Biochemist: Our target is a LexA repressor DNA-binding domain-containing protein from an unclassified Streptomyces, possibly just one domain of it. The binder is a 116-residue nanobody.

Target: MSADGPRYLTDRQEQIAKVIVEWTDLYGYPPTVREIGAAVGLRSPATVAHHLQIMESKGVLSRVPGRHRSYQVHRL

Starting nanobody: QLQLVESGGGLVQAGGSMRLSCAASGTATALFFGWHRQAPGKQRELVAKIFEDDTGYDDSVKGRFTISRDNTKNTVYLQMNSLKVEDTAVYYCAALAPSSDATVYWGQGTQVTVSS

Folding the sequences together gives this model.
Amino acid sequence: MSADGPRYLTDRQEQIAKVIVEWTDLYGYPPTVREIGAAVGLRSPATVAHHLQIMESKGVLSRVPGRHRSYQVHRL
Amino acid sequence: QLQLVESGGGLVQAGGSMRLSCAASGTATALFFGWHRQAPGKQRELVAKIFEDDTGYDDSVKGRFTISRDNTKNTVYLQMNSLKVEDTAVYYCAALAPSSDATVYWGQGTQVTVSS
């Protein structure tokens, strides 16, 4: 089913991706790490950042280093 | 599930004031709210946002509009002062519920008409 499918994300990472997309729809710009954490119920910025780094390494997410509001989700 | 109901719109003279309310109800808990507006023939635009004590405003309304939240009533307000004809629009409340669904919910809209 998924040998050649979309890049794999955990359930938590799927939730994070959805939050980024829906937040951007709501506000017109992407959320910060703190806002993502609040939206998915993760209080630790380090835990949120860890998930974001994994998603970035898988190519489903990009950002501009040093900018707090630059996460973009890339899905096919 | 979350339902948003706007109220408080109507007709007001330029220079006047009006307060909009957005009552949220349902099984989901909203943490992130926004007020948007859509003037005839224009795209919907974000006017104000609130999360906890953090607020933000479009430059066109800074100093004139204030968003606030009453957590005891699960209600968000938009106080609009020094209203201009250009503020005429349908105003929509929107919210993101941080449950597993992470869904954006929209209200039905309330008309604000500012007459010169």
């Amino acid at each position: 089913m998924s040998a050649d499918g979309p890049r794999y994300l955990t359930d938590r990472q799927e939730q994070i991706a959805k939050v980024i997309v829906e937040w951007t729809d709501l506000y017109g710009y992407p959320p910060t790490v703190r806002e993502i954490g609040a939206a998915v119920g993760l209080r630790s910025p380090a835990t949120v950042a860890h998930h974001l780094q994994i998603m970035e390494s898988k190519g489903v997410l990009s950002r501009v280093p040093g900018r707090h509001r630059s996460y973009q989700v890339h899905r096919l | 599930q979350l339902q948003l109901v706007e109220s408080g719109g109507g007709l007001v003279q330029a220079g006047g004031s009006m307060r909009l309310s957005c009552a949220a109800s349902g099984t989901a808990t909203a943490l992130f709210f926004g007020w948007h507006r859509q003037a005839p023939g224009k795209q919907r635009e974000l006017v104000a946002k609130i999360f906890e004590d953090d607020t933000g405003y479009d430059d066109s309304v800074k100093g004139r509009f204030t968003i606030s939240r009453d957590n005891t009533k699960n209600t968000v307000y938009l106080q609009m002062n020094s209203l201009k004809v250009e503020d005429t629009a349908v105003y929509y409340c929107a919210a993101l519920a941080p449950s597993s669904d992470a869904t954006v919910y929209w209200g039905q809209g309330t008309q604000v008409t500012v007459s010169s």

Where do they meet?

Structural biologist: On a mostly helical surface, where the target's Trp23, Leu26, Tyr27, Ala38 and Ala39 offer hydrophobic contact, and its Lys18, Glu22 and Arg34 supply charges. All three nanobody CDRs and some framework residues take part. Numbering is sequential along each chain, with no antibody scheme. Every structure and binding effect here is inferred by computation rather than observed.

Biochemist: Take the starting nanobody as the parent, meaning the best design so far. Is Phe32Tyr with Lys49Tyr bad news for binding?

Structural biologist: Yes, predicted binding suffers. In the parent, Phe32 in CDR1 rests against target Trp23, Tyr27, Ala38 and Ala39, and Lys49 in CDR2 against target Tyr27 and Tyr29. The variant cannot be placed reliably, and neither substitution can be singled out.

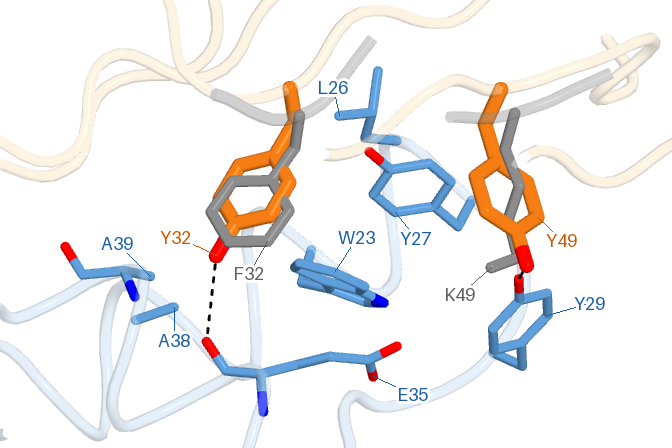
Phe32Tyr and Lys49Tyr near target Trp23, Tyr27 and Tyr29, with old side chains gray, new ones orange and target residues blue. Dashes in these pictures mark polar contacts in a single prediction; the text goes by what most predictions agree on, which may be fewer bonds.

Biochemist: Does Lys49Met favour binding or disfavour it?

Structural biologist: It is predicted to disfavour it. Methionine removes a positive charge near target Arg69, which might seem helpful, yet no dependable complex emerges. Perhaps lysine's charged tip suits the neighbouring target tyrosines.

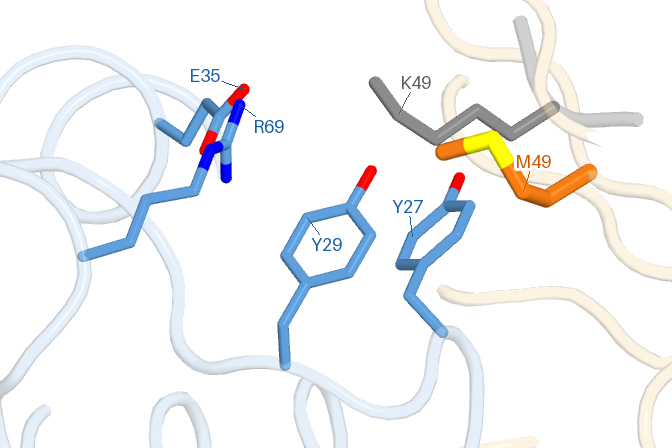
Lys49Met beside target Tyr27, Tyr29 and Arg69.

Biochemist: Would the Ala102Pro variant, changed in CDR3, lose grip on the target?

Structural biologist: No, its modelled grip tightens, and it becomes the parent. Proline keeps alanine's contacts with target Lys18 and Val19 and adds a backbone hydrogen bond to Lys18. That lysine also gains a salt bridge with binder Asp101 and a hydrogen bond with binder Thr103. Proline's rigid ring may hold the loop in a suitable shape.

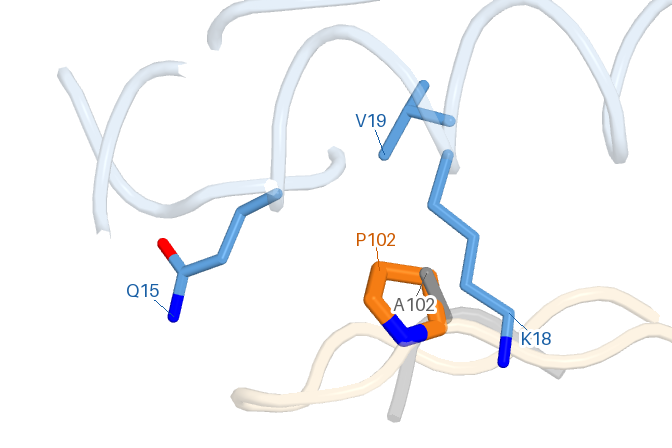
Ala102Pro beside target Gln15, Lys18 and Val19.

Biochemist: Does Leu96Thr, also in CDR3, leave binding unchanged?

Structural biologist: No, computed binding drops sharply. Leucine lies against target Trp23, and the shorter, more polar threonine probably covers that ring poorly, though the variant's placement is too uncertain to tell.

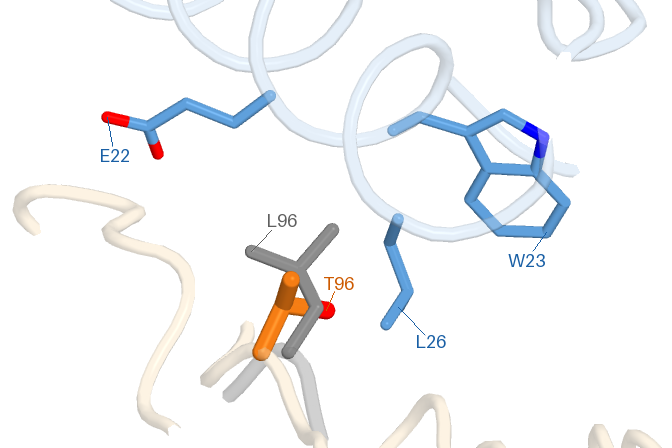
Leu96Thr near target Glu22, Trp23 and Leu26.

Biochemist: With Asp54Glu in CDR2, would the complex be more or less stable?

Structural biologist: About equally stable, by prediction, so the parent stays. Either acid forms a salt bridge with target Arg34. The longer glutamate also approaches the like charge of target Glu35, and binder Phe51 loses contact with Arg34, at no evident net cost.

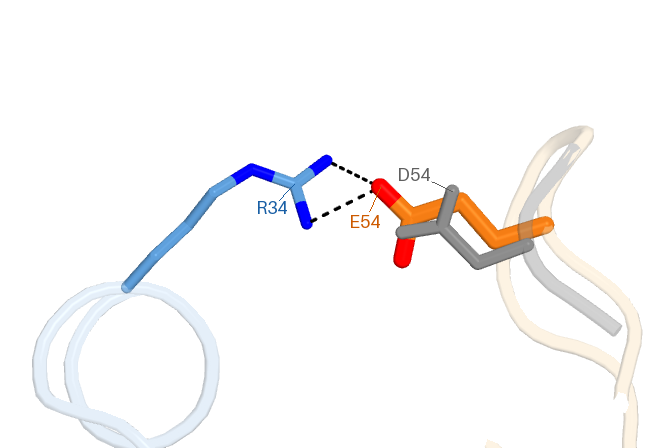
Asp54Glu beside target Arg34.

Biochemist: Does the CDR3 variant with Ala94Leu and Pro98Phe lose or gain affinity?

Structural biologist: It loses predicted affinity. The parent's Ala94 only grazes target Leu26, while its Pro98 sits against target Ala39. Larger side chains may crowd the interface, but there is no trustworthy arrangement to confirm this for either one.

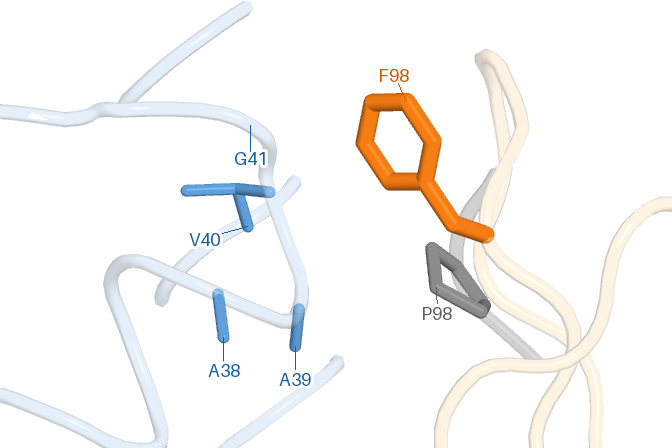
Pro98Phe near target Ala38, Ala39 and Val40.

Biochemist: Is Asp101Ser with Pro102Gly bad news?

Structural biologist: Yes, modelled binding suffers badly, and the complex is poorly defined. Serine lacks the charge for the salt bridge to target Lys18, and glycine lacks the ring that touches target Lys18 and Val19. Either loss, or a floppier loop, could be responsible.

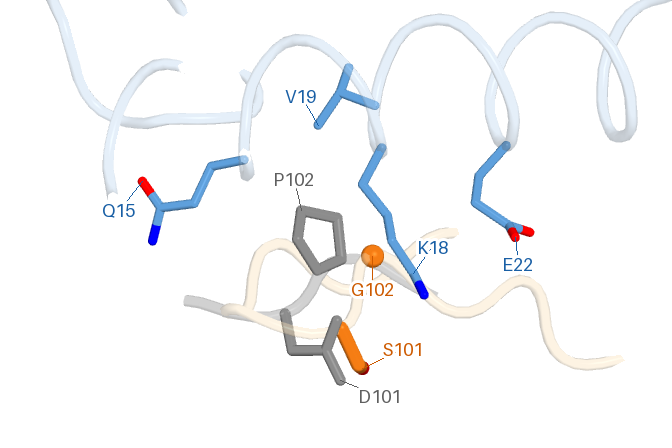
Asp101Ser and Pro102Gly near target Lys18 and Val19.

Biochemist: Does Lys49Phe favour binding or disfavour it?

Structural biologist: It strongly disfavours it in the predictions. In this parent, Lys49 lies along target Tyr27 and Tyr29 and hydrogen-bonds to the latter. A rigid phenyl ring cannot supply that bond, a plausible cause, although the variant's own contacts are unresolved.

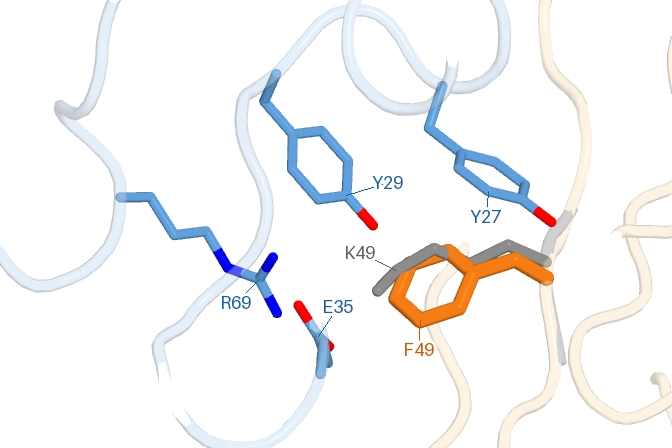
Lys49Phe beside target Tyr27, Tyr29 and Arg69.

Biochemist: Would the Leu96Phe variant lose grip?

Structural biologist: Yes, its grip is expected to loosen. Phenylalanine reaches target Glu22 and Leu26 as well as Trp23. However, binder His36 loses its hydrogen bond to the Leu26 backbone, binder Val104 its backbone bond to Glu22, and binder Pro98 its contact with target Ala39. The larger ring seems to displace its neighbours.

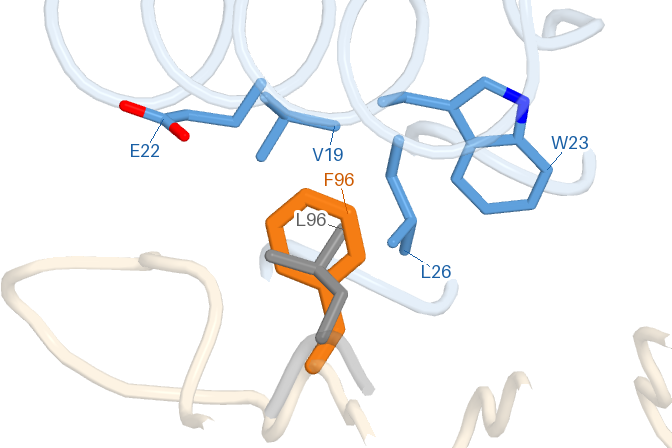
Leu96Phe among target Glu22, Trp23 and Leu26.

Biochemist: Does Glu52Trp with Pro102Asn leave binding unchanged?

Structural biologist: No, predicted binding falls steeply, with no convincing fit to the target. Tryptophan cannot keep the salt bridge from CDR2 to target Arg34, and asparagine replaces the proline ring beside target Lys18 and Val19 with a polar group. Their effects cannot be separated.

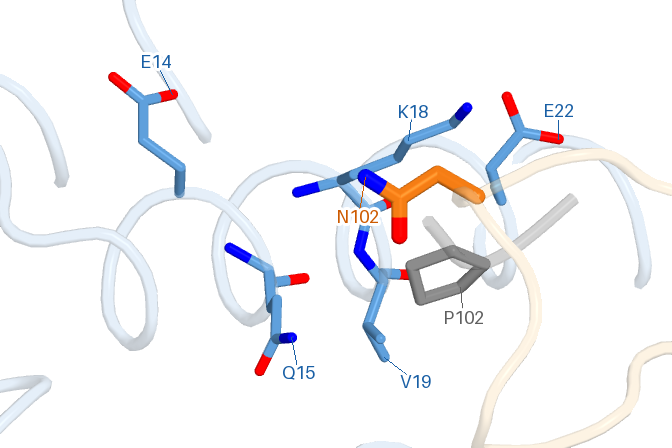
Pro102Asn, with the variant laid onto the parent's pose, near target Gln15, Lys18 and Val19.

Biochemist: With Phe32Tyr alone, would the complex be more or less stable?

Structural biologist: Less stable, as modelled. Tyrosine keeps contact with target Trp23, Glu35 and Ala39 and hydrogen-bonds to the backbones of Glu35 and Ala39. But it leaves target Tyr27, and binder Thr103 loses its bond to target Lys18. The new bonds may not repay those losses and the cost of stripping water from the hydroxyl.

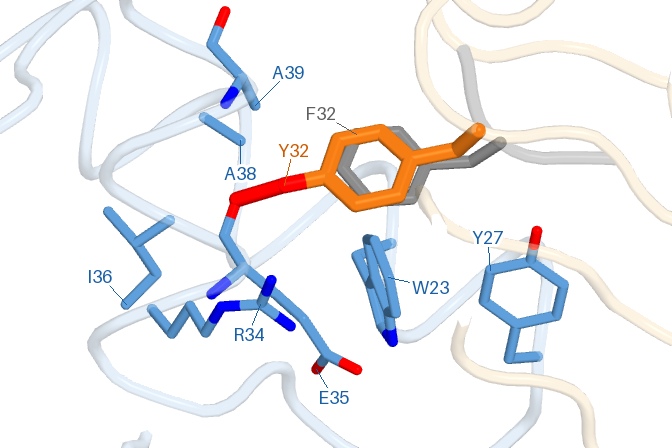
Phe32Tyr among target Trp23, Tyr27, Glu35 and Ala39.

Biochemist: Does Pro98Gly lose or gain affinity?

Structural biologist: It gains computed affinity and is carried forward. Glycine only brushes target Ala39, where proline sits snugly, but binder Ser99 now makes a backbone-to-backbone hydrogen bond with that alanine. Added flexibility may allow this, apparently outweighing the contacts lost by binder Leu31 with target Ala38 and binder Phe51 with target Glu35.

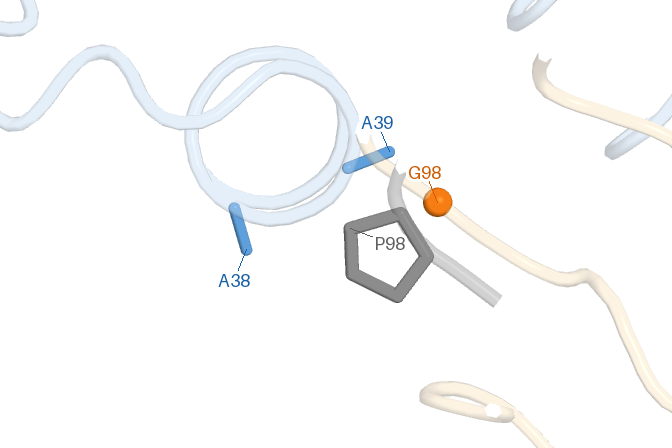
Pro98Gly beside target Ala38 and Ala39.

Biochemist: Is Pro102Arg bad news for binding?

Structural biologist: Yes, binding is predicted to suffer. Arginine touches target Gln15, Lys18 and Val19, but brings positive charge near target Arg12. Binder Asp101 trades its salt bridge with Lys18 for a backbone hydrogen bond, and binder Ser99 loses its bond to target Ala39. Repulsion and a shifted loop could both contribute.

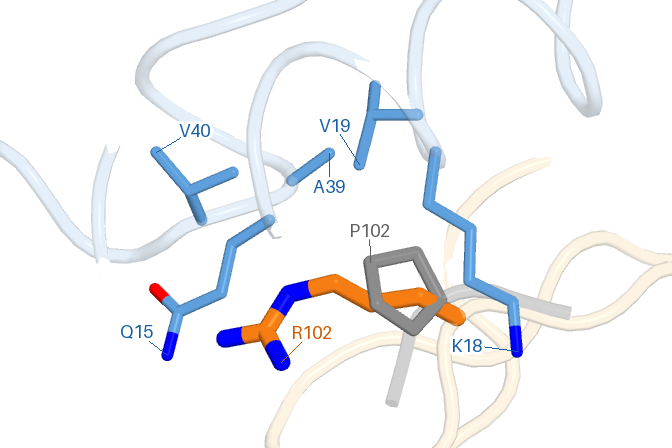
Pro102Arg near target Gln15, Lys18 and Val19.

Biochemist: Does Asp101Gln with Pro102Val favour binding or disfavour it?

Structural biologist: The pair disfavours it in the model. Valine still touches target Val19 but lacks proline's backbone bond to target Lys18, while neutral glutamine gives up the salt bridge and finds no lasting partner. Hydrogen bonds from binder Thr103 and Val104 also disappear, so the damage seems spread along the loop.

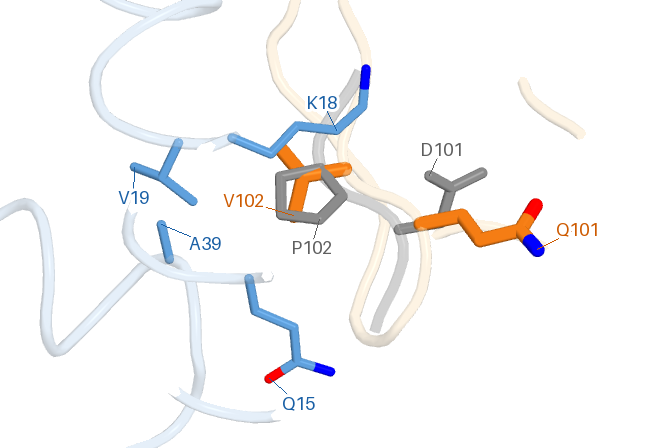
Asp101Gln and Pro102Val near target Lys18 and Val19.

Biochemist: Would a variant with Phe32Ala and Asp54Glu lose grip?

Structural biologist: No, its predicted grip tightens, and both substitutions enter the parent. Of phenylalanine's contacts, alanine keeps only target Tyr27. However, binder Phe51 now settles against target Trp23 and Glu35, and the backbone of binder Ile50 bonds to Tyr27. Binder Glu54 preserves the bridge to target Arg34. Since Asp54Glu alone is neutral in an earlier parent, alanine probably drives the gain, perhaps by making room for CDR2.

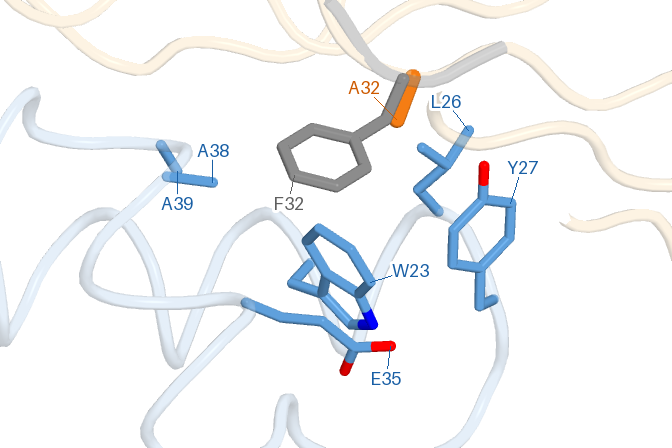
Phe32Ala among target Trp23, Tyr27 and Glu35.

Biochemist: Does Val104Ser, in CDR3, leave binding unchanged?

Structural biologist: No, computed binding goes down. Serine keeps the backbone bond to target Glu22 and adds a side-chain one, but loses valine's contact with target Leu26. Covering that hydrophobic residue appears to be worth more than the extra bond.

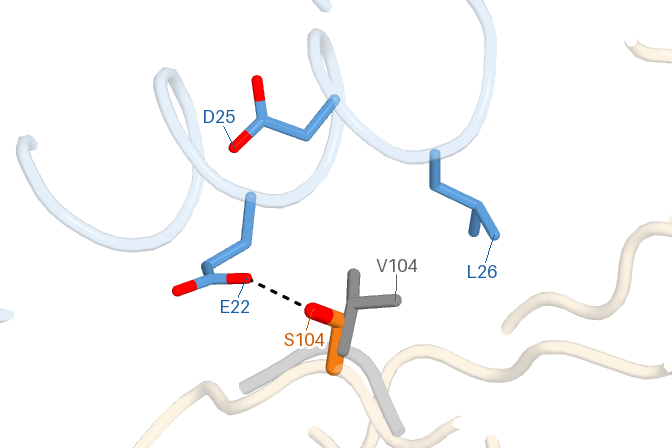
Val104Ser beside target Glu22, Asp25 and Leu26.

Biochemist: With Lys49Val and Val104Arg, would the complex be more or less stable?

Structural biologist: It is predicted to be much less stable. Arginine forms salt bridges with target Glu22 and Asp25, but gives up the backbone bond to Glu22 and the contact with target Leu26. Binder Val49 still touches target Tyr27, without the hydrogen bond to target Tyr29. The new charge pairs apparently cannot offset the combined losses.

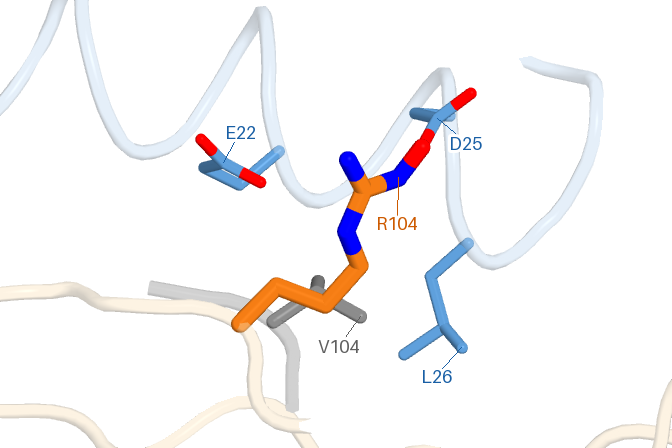
Val104Arg beside target Glu22, Asp25 and Leu26.

Biochemist: Does Ser99Gly, in CDR3, lose or gain affinity?

Structural biologist: It gains modelled affinity and becomes the parent. By this stage serine only skims target Gln15, Ala39 and Val40, whereas glycine makes a backbone hydrogen bond to Gln15. Yet binder Ser100 loses its own bond to Gln15, and binder Leu96 leaves target Trp23, so the contacts do not fully explain the gain.

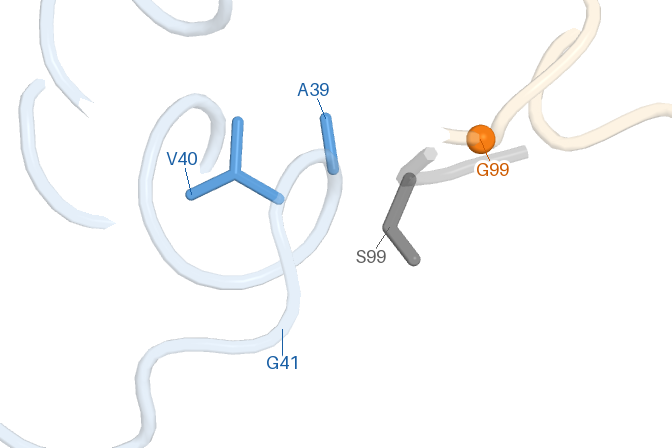
Ser99Gly near target Ala39, Val40 and Gly41.

Biochemist: Is Leu31Val with Pro102Tyr bad news?

Structural biologist: No, the prediction is neutral, and the parent stays. In CDR1, valine loses leucine's contact with target Ala39. Tyrosine covers target Gln15, Lys18 and Val19, as proline does, and also reaches Val40. That broader contact may balance the loss of binder Asp101's salt bridge and the backbone bonds from binder positions 99 and 102.

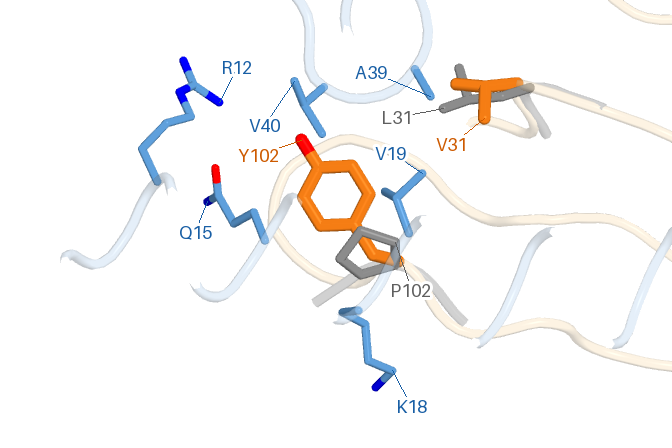
Leu31Val and Pro102Tyr with target Gln15, Lys18, Val19, Ala39 and Val40.

Biochemist: Which design is best overall?

Structural biologist: The one carrying Phe32Ala, Asp54Glu, Pro98Gly, Ser99Gly and Ala102Pro. It is predicted to bind far better than the start, with a confidently modelled interface.

Its sequence is: QLQLVESGGGLVQAGGSMRLSCAASGTATALAFGWHRQAPGKQRELVAKIFEDETGYDDSVKGRFTISRDNTKNTVYLQMNSLKVEDTAVYYCAALAGGSDPTVYWGQGTQVTVSS

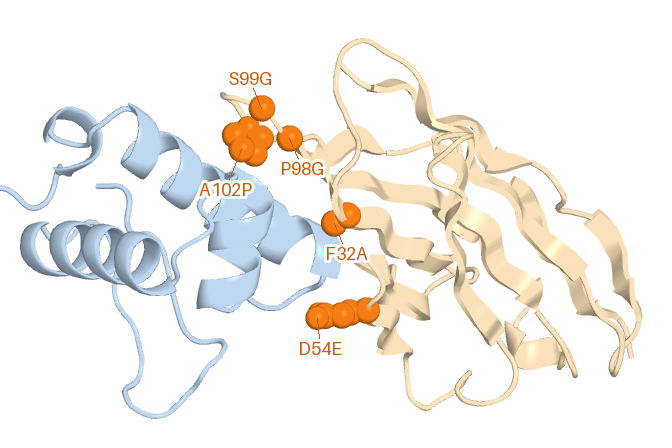
The whole final complex, with the target pale blue, the binder pale orange and side chains that differ from the start as orange spheres.

Biochemist: So what does this target want from a binder?

Structural biologist: The predictions favour acids facing its basic residues: binder Asp101 for target Lys18, and binder Glu52 plus either acid at 54 for target Arg34. They favour Lys49 in the binder against target Tyr27 and Tyr29, despite the nearby positive charge. Alanine at binder position 32 goes well with Phe51 covering target Trp23, while binder Phe33, Ile50 and His36 supply hydrogen bonds around target Leu26 and Tyr27.

In CDR3, they favour leucine at 96, flexible glycines at 98 and 99, proline at 102 beside target Lys18 and Val19, and hydrophobic valine at 104 over target Leu26. Tyrosine at 102 is tolerated, at least alongside Leu31Val.

They argue against giving the binder a hydrophobic replacement at 49, tyrosine at 32, threonine or phenylalanine at 96, arginine at 102, or serine at 104. On this surface, a new hydrogen bond or salt bridge often fails to improve predicted binding when it costs existing hydrophobic contact.